# Editing a minibinder against a mite lipocalin-family protein

The target is a lipocalin/cytosolic fatty-acid binding domain-containing protein from Acariformes.

Target sequence: MKFVLITAILCYLQTSSLAQRFVSGPCPVIDPPENFQKQKFFGHWIETEKTPSMFDLMMRCMTVEYSDDKDGSIDVAVKGVSLGGIPVSISGDGLIQDINRAGFYNVRYGLGMPMQGTQVTVVDTDYNEYALIYSCTNSLLSGLFHSEYIWLLSRDGSLSNPTRQNIYEKLDNLKINRSGLQLSDRTGCPSNVTREGDADLAAVQTTQLPIVQ

Starting binder: DRERRRRARRAIRAIERRVRRLERRVDAGDPGMDLREIELFAAVAIEILRKHIARAGDDDDEIVRALRRIERRFQRLLRRLARLQRRLARRLR

The predicted pose of the binder on its target:
């Protein structure tokens, strides 16, 4: 009885927002589309569905801006509303791992602290409606465990049920565990978060989609 | 304004609770920890506090002291984890 109770408590803690998706074994190899067109991928994306992370304890209303850097890397800006209601933007550099496969990159965020990079794969996208993002990090024990994170991004803030089901089928075919996916709670999100970020991105001039009011 | 300061204090307390939880997990040697996630959490928490300071101005010493306190705690936590990571890497060789 005590072993069952202790096991249940540990399983509960592992499913909490701080327990992250720790899985045995090394990170799987997930490839981006062979013909990934990063210029079509760039611009504004809205998080509609995700697996829990430590981000969720600190921020809501997340969006991501992707743009070209002058050296061929990817500028990444993760934007949202913090605890306390203040808009924040976290900037990172995406180093493309294979020039012929630009949908696979390593992101480092320069927030005044040394940061190890996080491997990111654009698993699938149609460029103008949705994007499926996967990231994975091997644990401290050099691949005995890994942490994985899934984002479902939308250009306009929603995904149709058929689109979501197709994405779920893609994840299942790739053997990516999606049991932790949750709809992002965007109730009460201010449109000003995206417009404040637009001012930061004025130099890139990448917004092609209407901003929903 | 006074509502802004109230929100900042709530954010400070929430961040400190989460830092204490992380410290306890590190002390217990929790195998589910991921250094990169903790680094990202720390970076986000610090950025949030810096934004609160920028909006509050220089006359809100409470938020500034909380930022410095939280930054020191994260730096210590990250140094401990980096040492642990190096030790584990040597055992695998």
């Amino acid at each position: 009885m005590k072993f069952v109770l202790i096991t249940a408590i540990l399983c509960y803690l592992q499913t909490s927002s701080l327990a992250q998706r720790f899985v045995s074994g090394p990170c799987p190899v997930i490839d981006p589309p062979e013909n990934f067109q990063k210029q079509k991928f760039f611009g504004h994306w809205i998080e509609t569905e995700k697996t829990p992370s430590m981000f969720d304890l600190m921020m809501r209303c997340m969006t991501v801006e992707y743009s070209d850097d002058k050296d061929g890397s990817i500028d990444v800006a993760v934007k949202g509303v913090s605890l306390g209601g203040i808009p924040v933007s976290i900037s990172g550099d995406g180093l493309i791992q294979d020039i012929n496969r630009a949908g696979f990159y390593n992101v480092r965020y320069g927030l005044g602290m040394p940061m190890q990079g996080t491997q990111v794969t654009v698993v699938d996208t149609d460029y103008n409606e949705y994007a499926l993002i996967y990231s994975c990090t091997n644990s401290l024990l050099s691949g005995l465990f890994h942490s994985e994170y899934i984002w479902l991004l939308s250009r306009d803030g929603s995904l149709s049920n058929p689109t979501r089901q197709n994405i779920y089928e893609k994840l299942d075919n790739l053997k990516i565990n999606r049991s932790g996916l949750q709809l992002s709670d965007r109730t009460g999100c201010p449109s000003n978060v995206t417009r404040e970020g637009d001012a930061d991105l004025a130099a890139v001039q990448t917004t092609q989609l209407p901003i929903v009011q | 304004d006074r509502e802004r300061r109230r929100r900042a204090r709530r954010a400070i307390r929430a961040i400190e609770r989460r830092v204490r939880r992380l410290e306890r997990r590190v002390d217990a040697g929790d195998p589910g920890m991921d250094l990169r996630e903790i680094e990202l959490f720390a970076a986000v928490a610090i950025e949030i506090l810096r934004k609160h300071i920028a909006r509050a101005g220089d006359d809100d010493d409470e938020i500034v002291r909380a930022l410095r306190r939280i930054e020191r705690r994260f730096q210590r936590l990250l140094r401990r984890l980096a040492r642990l990571q190096r030790r584990l890497a040597r055992r695998l060789r």

Nothing here is measured: all structures and effects on binding are a model's predictions.

## Trial 1

The edits L22->Y and E37->Q replace two binder residues that only graze target M54, with E37 also near target Q20. Predicted affinity is lower than for the starting binder, which remains the parent sequence. Q37 packs against M54, but Y22 finds no steady partner. The binder shifts, and its first helix loses packing on target M58 and L57, which may outweigh the gain.

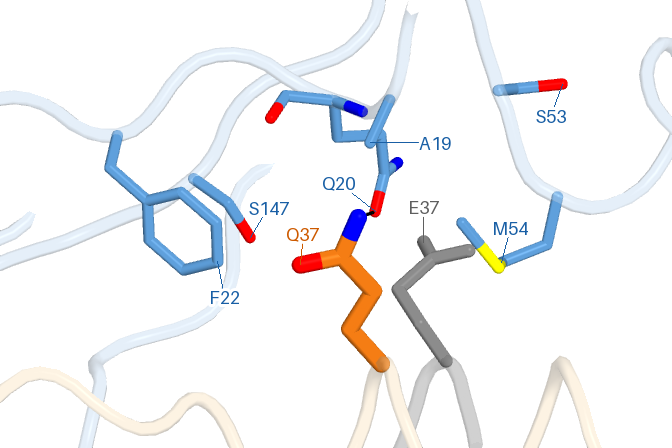
E37->Q beside target Q20, F22 and M54, with the old side chain gray, the new one orange and target residues blue. These views use one predicted model apiece and draw its polar contacts as dashes; the discussion ignores those that don't recur across predictions.

## Trial 2

This trial combines R25->M, G32->W, V44->Y and R55->Q. In the parent sequence, R25 hydrogen-bonds to the backbone of target L18, G32 brushes target F22, V44 rests on target F55, M58 and I90, and R55 lies against target I86. The predicted effect is negative, and no reliable complex emerges. Tyrosine may be too bulky or polar for the hydrophobic site around position 44, though any of the four edits could be responsible.

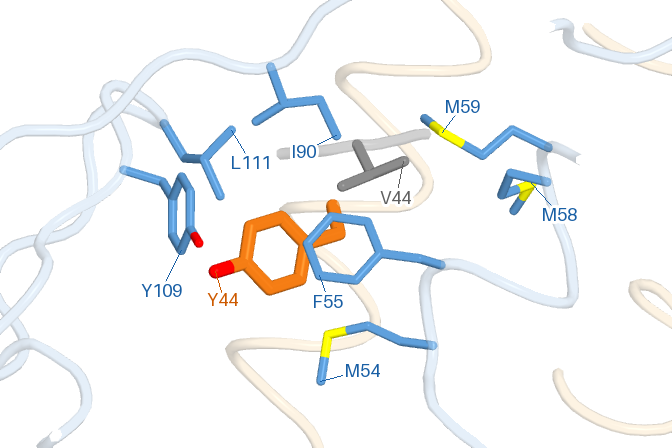
V44->Y among target F55, M58, I90 and L111.

## Trial 3

The edits are L22->M, R55->L and L88->M. The original residues skim target M54, pack against target I86 and pack against target L140, respectively. The variant underperforms in silico. In a shifted pose, M22 has no steady contact, L55 hardly reaches I86, and M88 moves to target L141. Arginine's long aliphatic stem may reach I86 more easily than leucine can.

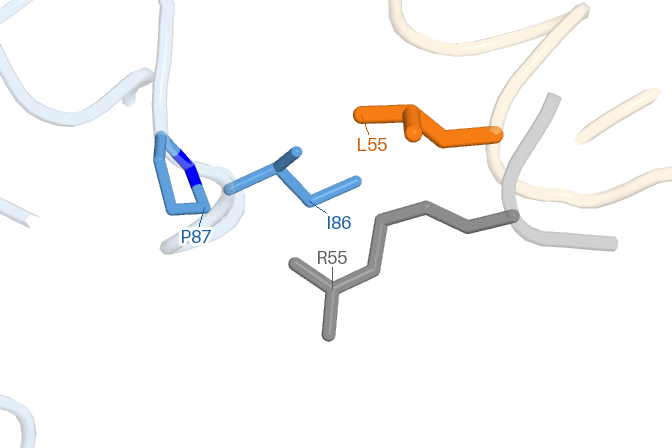
R55->L next to target I86 and P87.

## Trial 4

Here D34->E, R36->L, E37->L and L88->I come together. D34 packs on target F22 and hydrogen-bonds to target S147, while R36 bonds to target Q116 and the backbone of G117 and N138. E37 lies at the edge of target Q20 and M54, and L88 contacts target L140. The set is predicted to weaken binding sharply, leaving the binder's placement uncertain. Leucine side chains cannot hydrogen-bond, so disruption of this polar cluster is a plausible cause.

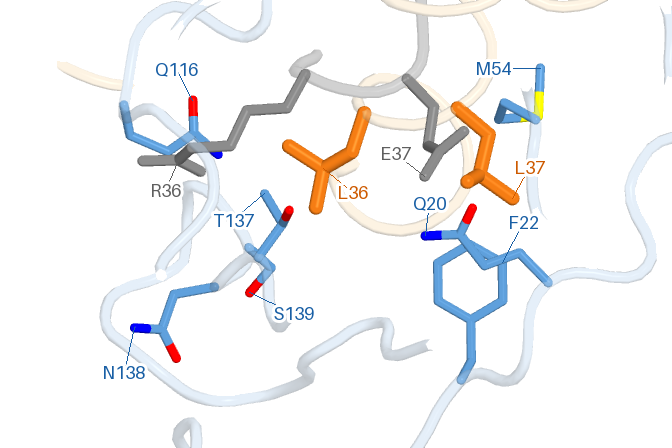
R36->L and E37->L near target M54, Q116, T137 and N138.

## Trial 5

The edits are G32->Q, I38->V, E39->N and L40->A. On the target, G32 lightly touches F22, I38 packs on M54, E39 skirts P114 and M115, and L40 sits against F55 and M115. Predicted affinity is lower. Q32 now packs on F22 and V38 retains M54, but N39 makes only glancing contacts and A40 scarcely reaches F55. The pose shifts, and the smaller side chain at 40 probably leaves hydrophobic surface uncovered.

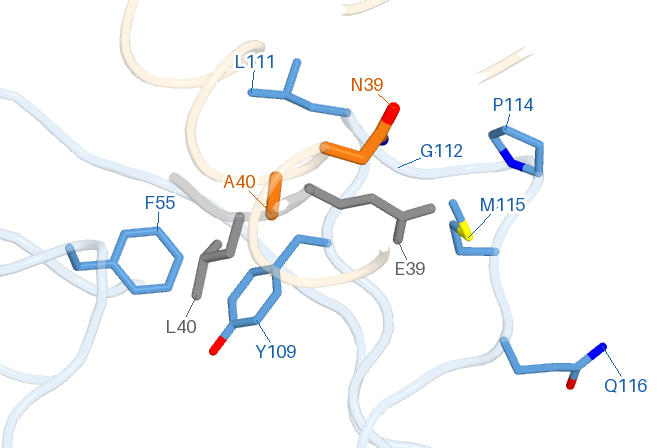
E39->N and L40->A near target F55, L111 and M115.

## Trial 6

M33->F changes a loop residue that grazes target F22, and V44->S changes the valine seated on target F55, M58 and I90. The pair is predicted to impair binding severely, with no dependable pose. A small hydroxyl side chain is a poor match for three nonpolar neighbors, making serine the likelier cause, although F33 is not tested alone.

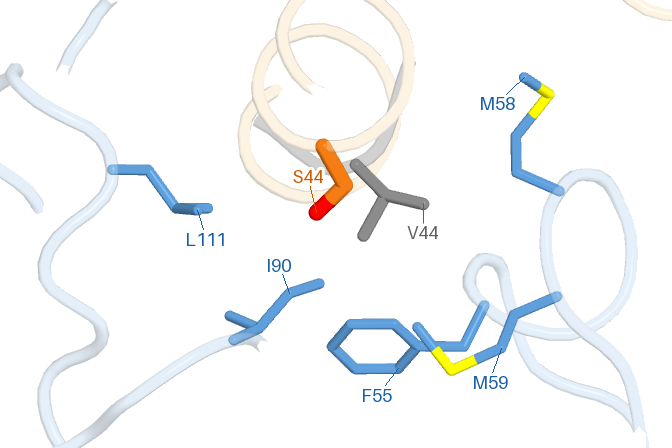
V44->S facing target F55, M58 and I90.

## Trial 7

Three edits fall on the second helix: V44->L, E47->K and K51->L. V44 contacts target F55, M58 and I90, E47 has no steady partner, and K51 just reaches target I86. The variant outperforms in silico and becomes the parent sequence, carrying all three edits forward.

In a shifted pose, L44 packs on target F55, M59, I90 and L111. K47 lies along target L111, L201, V204 and T206 and hydrogen-bonds to the backbone of L201 and V204, while L51 covers target I86 and A199. Leucine may fill the site at 44 better than valine, without the polarity of serine or tyrosine, but the credit belongs to the three edits together.

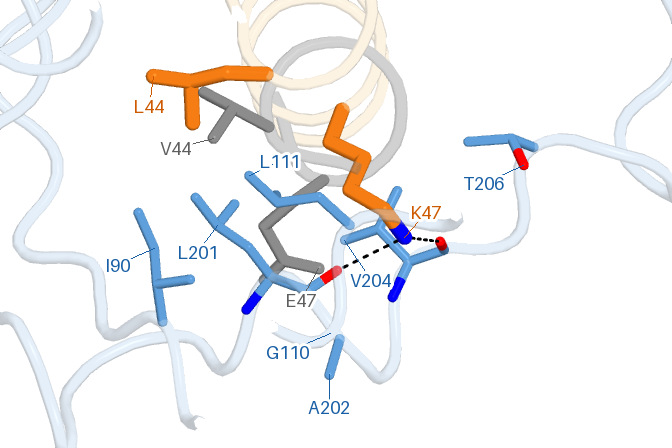
V44->L and E47->K with target I90, L111, L201 and V204.

## Trial 8

M33->L and L35->V sit where the binder's loop enters the second helix, and neither old residue has a steady target contact in the parent sequence. The predicted effect is positive, so both edits are kept. L33 packs on target L140 and forms a backbone-to-backbone hydrogen bond with it, V35 packs on target L140 and V212, and binder D34 gains a bond to target T137. The pair seems to settle the loop against the target, since even conservative substitutions can reposition a backbone.

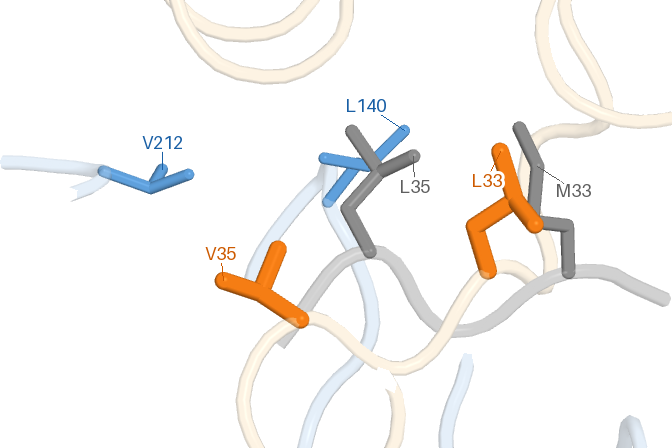
M33->L and L35->V with target L140 and V212, the old binder overlaid on the new pose.

## Trial 9

The edits are L33->E, E39->Q and A82->L. L33 holds target L140, E39 packs on target M113 and bonds to the backbone of V212, and A82 also contacts V212. They are predicted to weaken binding. E33 bonds to target S139 and S142 but gives up L140, and binder D34 loses target T137. Q39 and L82 both pack on V212. The new polar contacts apparently fail to make up for those lost.

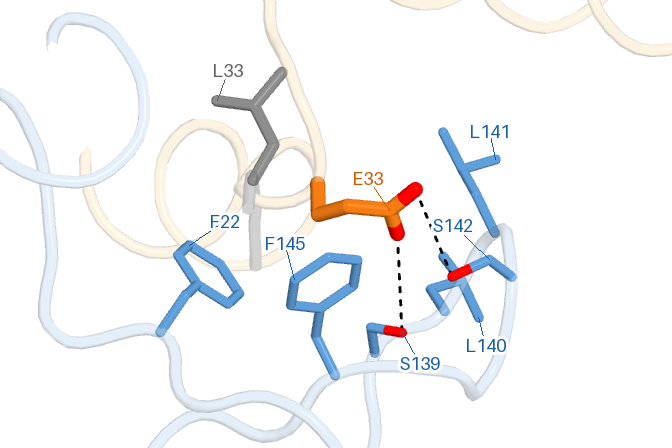
L33->E near target S139, L140, S142 and F145.

## Trial 10

R18->I and V26->I alter the first helix, where R18 hydrogen-bonds to the backbone of target L57 and V26 has no stable contact. Predicted affinity is lower. I18 packs on L57 but cannot make the bond, and I26 remains unengaged. The pose shifts, breaking the bonds from binder L33 to target L140 and from binder D34 to target T137 and Y149. R18 may therefore help to orient the whole binder.

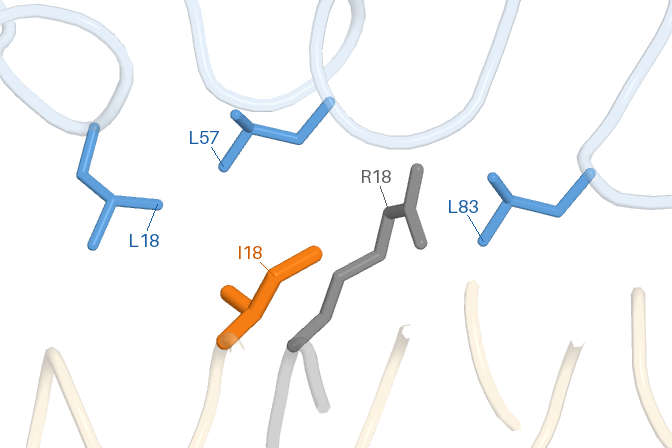
R18->I beside target L18, L57 and L83.

## Trial 11

G32->H replaces a glycine that brushes target F22, S139 and S147, and R36->Q replaces an arginine that packs on target Q116 and bonds to the backbone of G117. The predicted effect is roughly neutral, and the parent sequence stands. H32 finds no steady partner, while Q36 packs on Q116 and bonds to its backbone. One backbone bond replaces another, suggesting that position 36 does not need a positive charge.

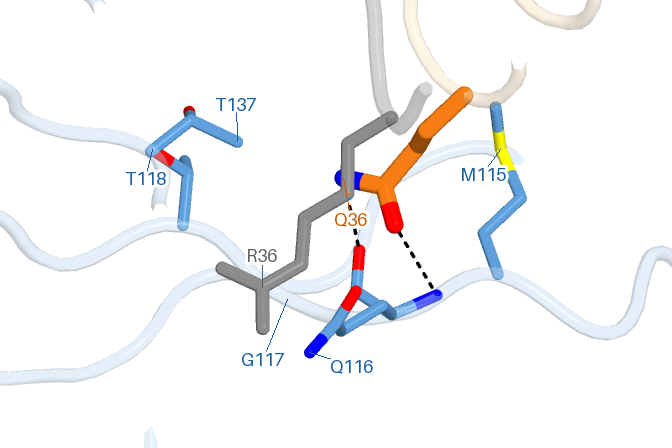
R36->Q alongside target Q116, G117 and T137.

## Trial 12

G32->H and R36->Q return, joined by E37->Q and A43->G. G32 and R36 start with the contacts just described. E37 bonds to the backbone of target M54 and packs on M54 and Y149, while A43 packs on target L111 and M113. The combination is predicted to improve binding, and all four edits enter the parent sequence.

H32 now packs on target F22 and F145, Q36 bonds to the G117 backbone and packs on T137, and Q37 keeps the glutamate's contacts. G43 barely meets its neighbors, yet binder L40 gains target M115, and binder K47 and L51 gain target V88. Because the first two edits were neutral as a pair, the gain appears to require E37->Q, A43->G or both. Removing a charge or a methyl group may let the helix sit more snugly.

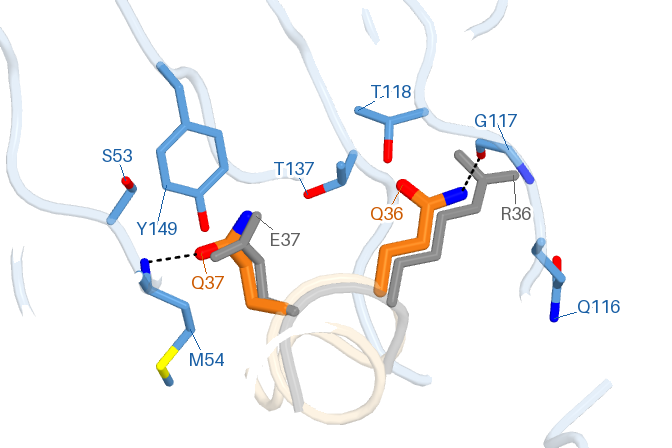
E37->Q and R36->Q with target M54, G117, T137 and Y149.

## Trial 13

L51->H changes a residue packed on target I86, V88 and L201, and F74->M changes one that grazes target L209. Predicted affinity is much lower. H51 keeps I86 and bonds to target D200 but loses V88 and L201, and M74 has no steady contact. One hydrogen bond is probably poor compensation for the lost hydrophobic packing, though the edit at 74 may also contribute.

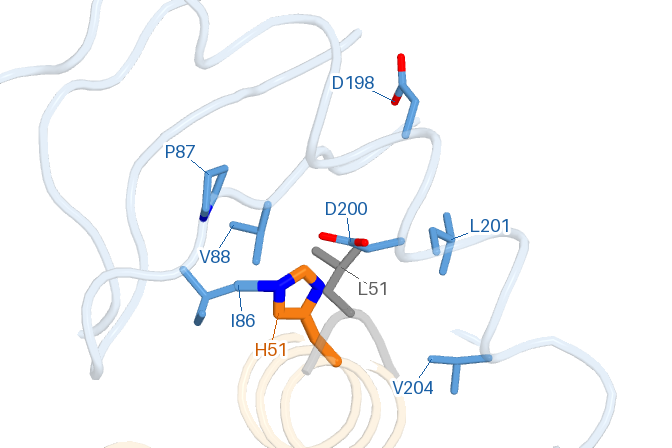
L51->H among target I86, V88, D200 and L201.

## Trial 14

The edits are R18->I, A82->E and Q85->R. R18 packs on target L57, A82 lightly touches target V212, and Q85 packs on target L140 and bonds to its backbone. The variant underperforms in silico. I18 and E82 make no steady contacts, and R85 keeps the packing without the bond. The binder shifts and L33 loses its own bond to L140, so a looser hold on that target residue is a likely cost.

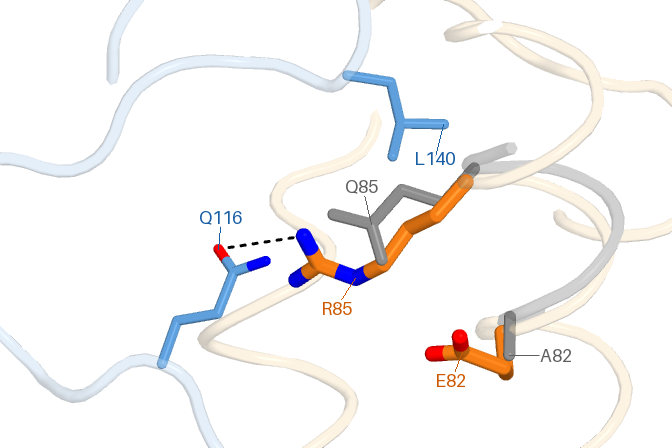
Q85->R and A82->E near target Q116 and L140, the old binder overlaid on the new pose.

## Trial 15

This trial makes D34->A, E39->D, A45->S and L51->A. D34 bonds to target T137 and Y149, and L51 packs on target I86, V88 and L201. E39 only skims target M113, M115 and Q116, as A45 does target M58. The predicted effect is strongly negative. In a shifted pose, D39 bonds to the backbone of target L111, G112 and M113, and S45 stays marginal. However, A34 loses both bonds and A51 retains only I86, and these two truncations probably dominate.

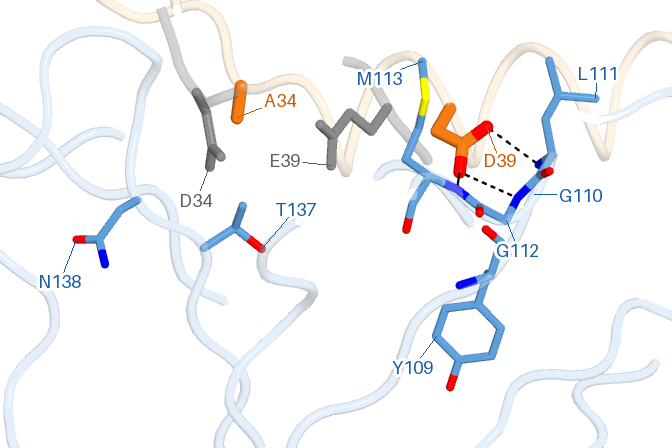
E39->D and D34->A with target L111, G112, M113 and T137.

## Trial 16

The edits are V35->Y, Q37->W, H52->I and E71->H. V35 packs on target L140, Q37 bonds to the backbone of target M54, H52 bonds to the backbone of target L83, and E71 brushes target L209. The set is predicted to impair binding greatly, and no credible pose is found. Two large rings may crowd the start of the second helix, while isoleucine cannot reproduce the histidine's bond.

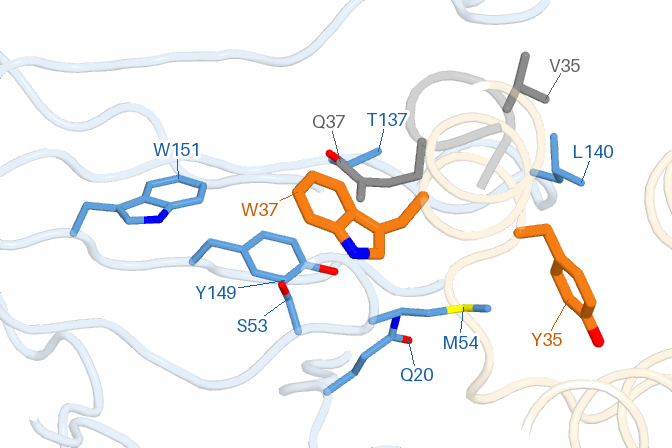
Q37->W and V35->Y near target M54, L140 and Y149.

## Trial 17

Here the edits are H32->Y, Q36->K, R50->I and L84->I. On the target, H32 packs on F22 and F145, Q36 engages G117 and T137, R50 grazes V204, and L84 packs on L140. Predicted affinity is lower, and the parent sequence is retained. Y32 adds contacts with target L18 and R21, K36 preserves the glutamine's contacts, I50 packs on target V204 and T206, and I84 loses L140. As the pose shifts, binder L40 leaves target M115, and binder K47 and L51 leave target V88. Gains at the edge may come at the expense of central packing.

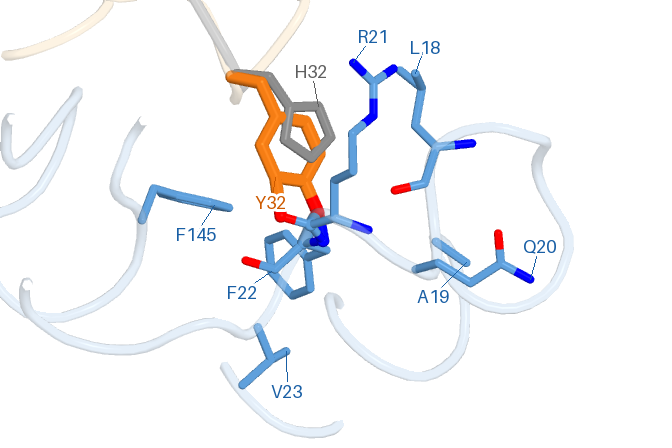
H32->Y beside target L18, R21, F22 and F145, the old binder overlaid on the new pose.

## The final design

The best design comes from trial 12 and carries G32->H, M33->L, L35->V, R36->Q, E37->Q, A43->G, V44->L, E47->K and K51->L. Its predicted affinity is much higher than the starting binder's, and its interface is modelled with confidence.

Final binder: DRERRRRARRAIRAIERRVRRLERRVDAGDPHLDVQQIELFAGLAIKILRLHIARAGDDDDEIVRALRRIERRFQRLLRRLARLQRRLARRLR

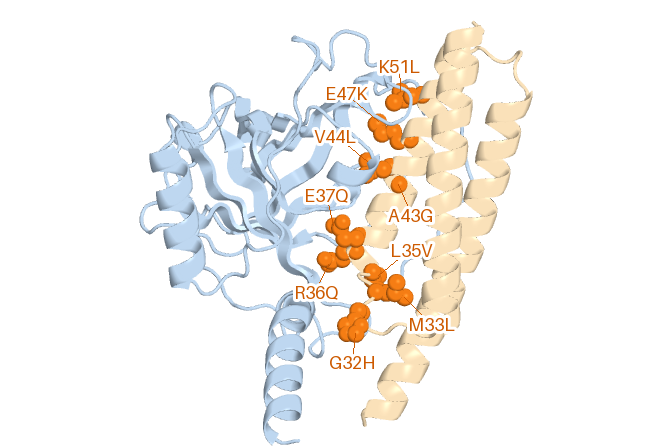
The whole final complex, with the target pale blue, the binder pale orange and side chains that differ from the start as orange spheres.

## What this target wants from a binder

The predictions favor a second helix with a hydrophobic face. Binder L40, F41, L44 and I48 cover the target surface formed by M54, F55, M58, I90 and L111, while L51 and the long stem of K47 extend the packing to V88. Leucine is the favored residue at 44 and 51.

Target L140 is a second anchor, held by the backbone of binder L33, by nonpolar V35, L81, L84 and L88, and by a hydrogen bond from Q85. Between these patches, the predictions favor polar side chains: D34 for target T137 and Y149, and glutamines at 36 and 37 for the backbone of target G117 and M54. Binder H52 bonds to the backbone of target L83, and arginines at 18 and 55 lie against target L57 and I86.

Since the edits came in groups, the cautions are inferences. The predictions disfavor serine or tyrosine at 44, alanine at 34, 40 or 51, histidine at 51, glutamate at 33, isoleucine at 18, and large rings at 35 and 37. They also disfavor new contacts that pull the binder away from its hydrophobic anchors.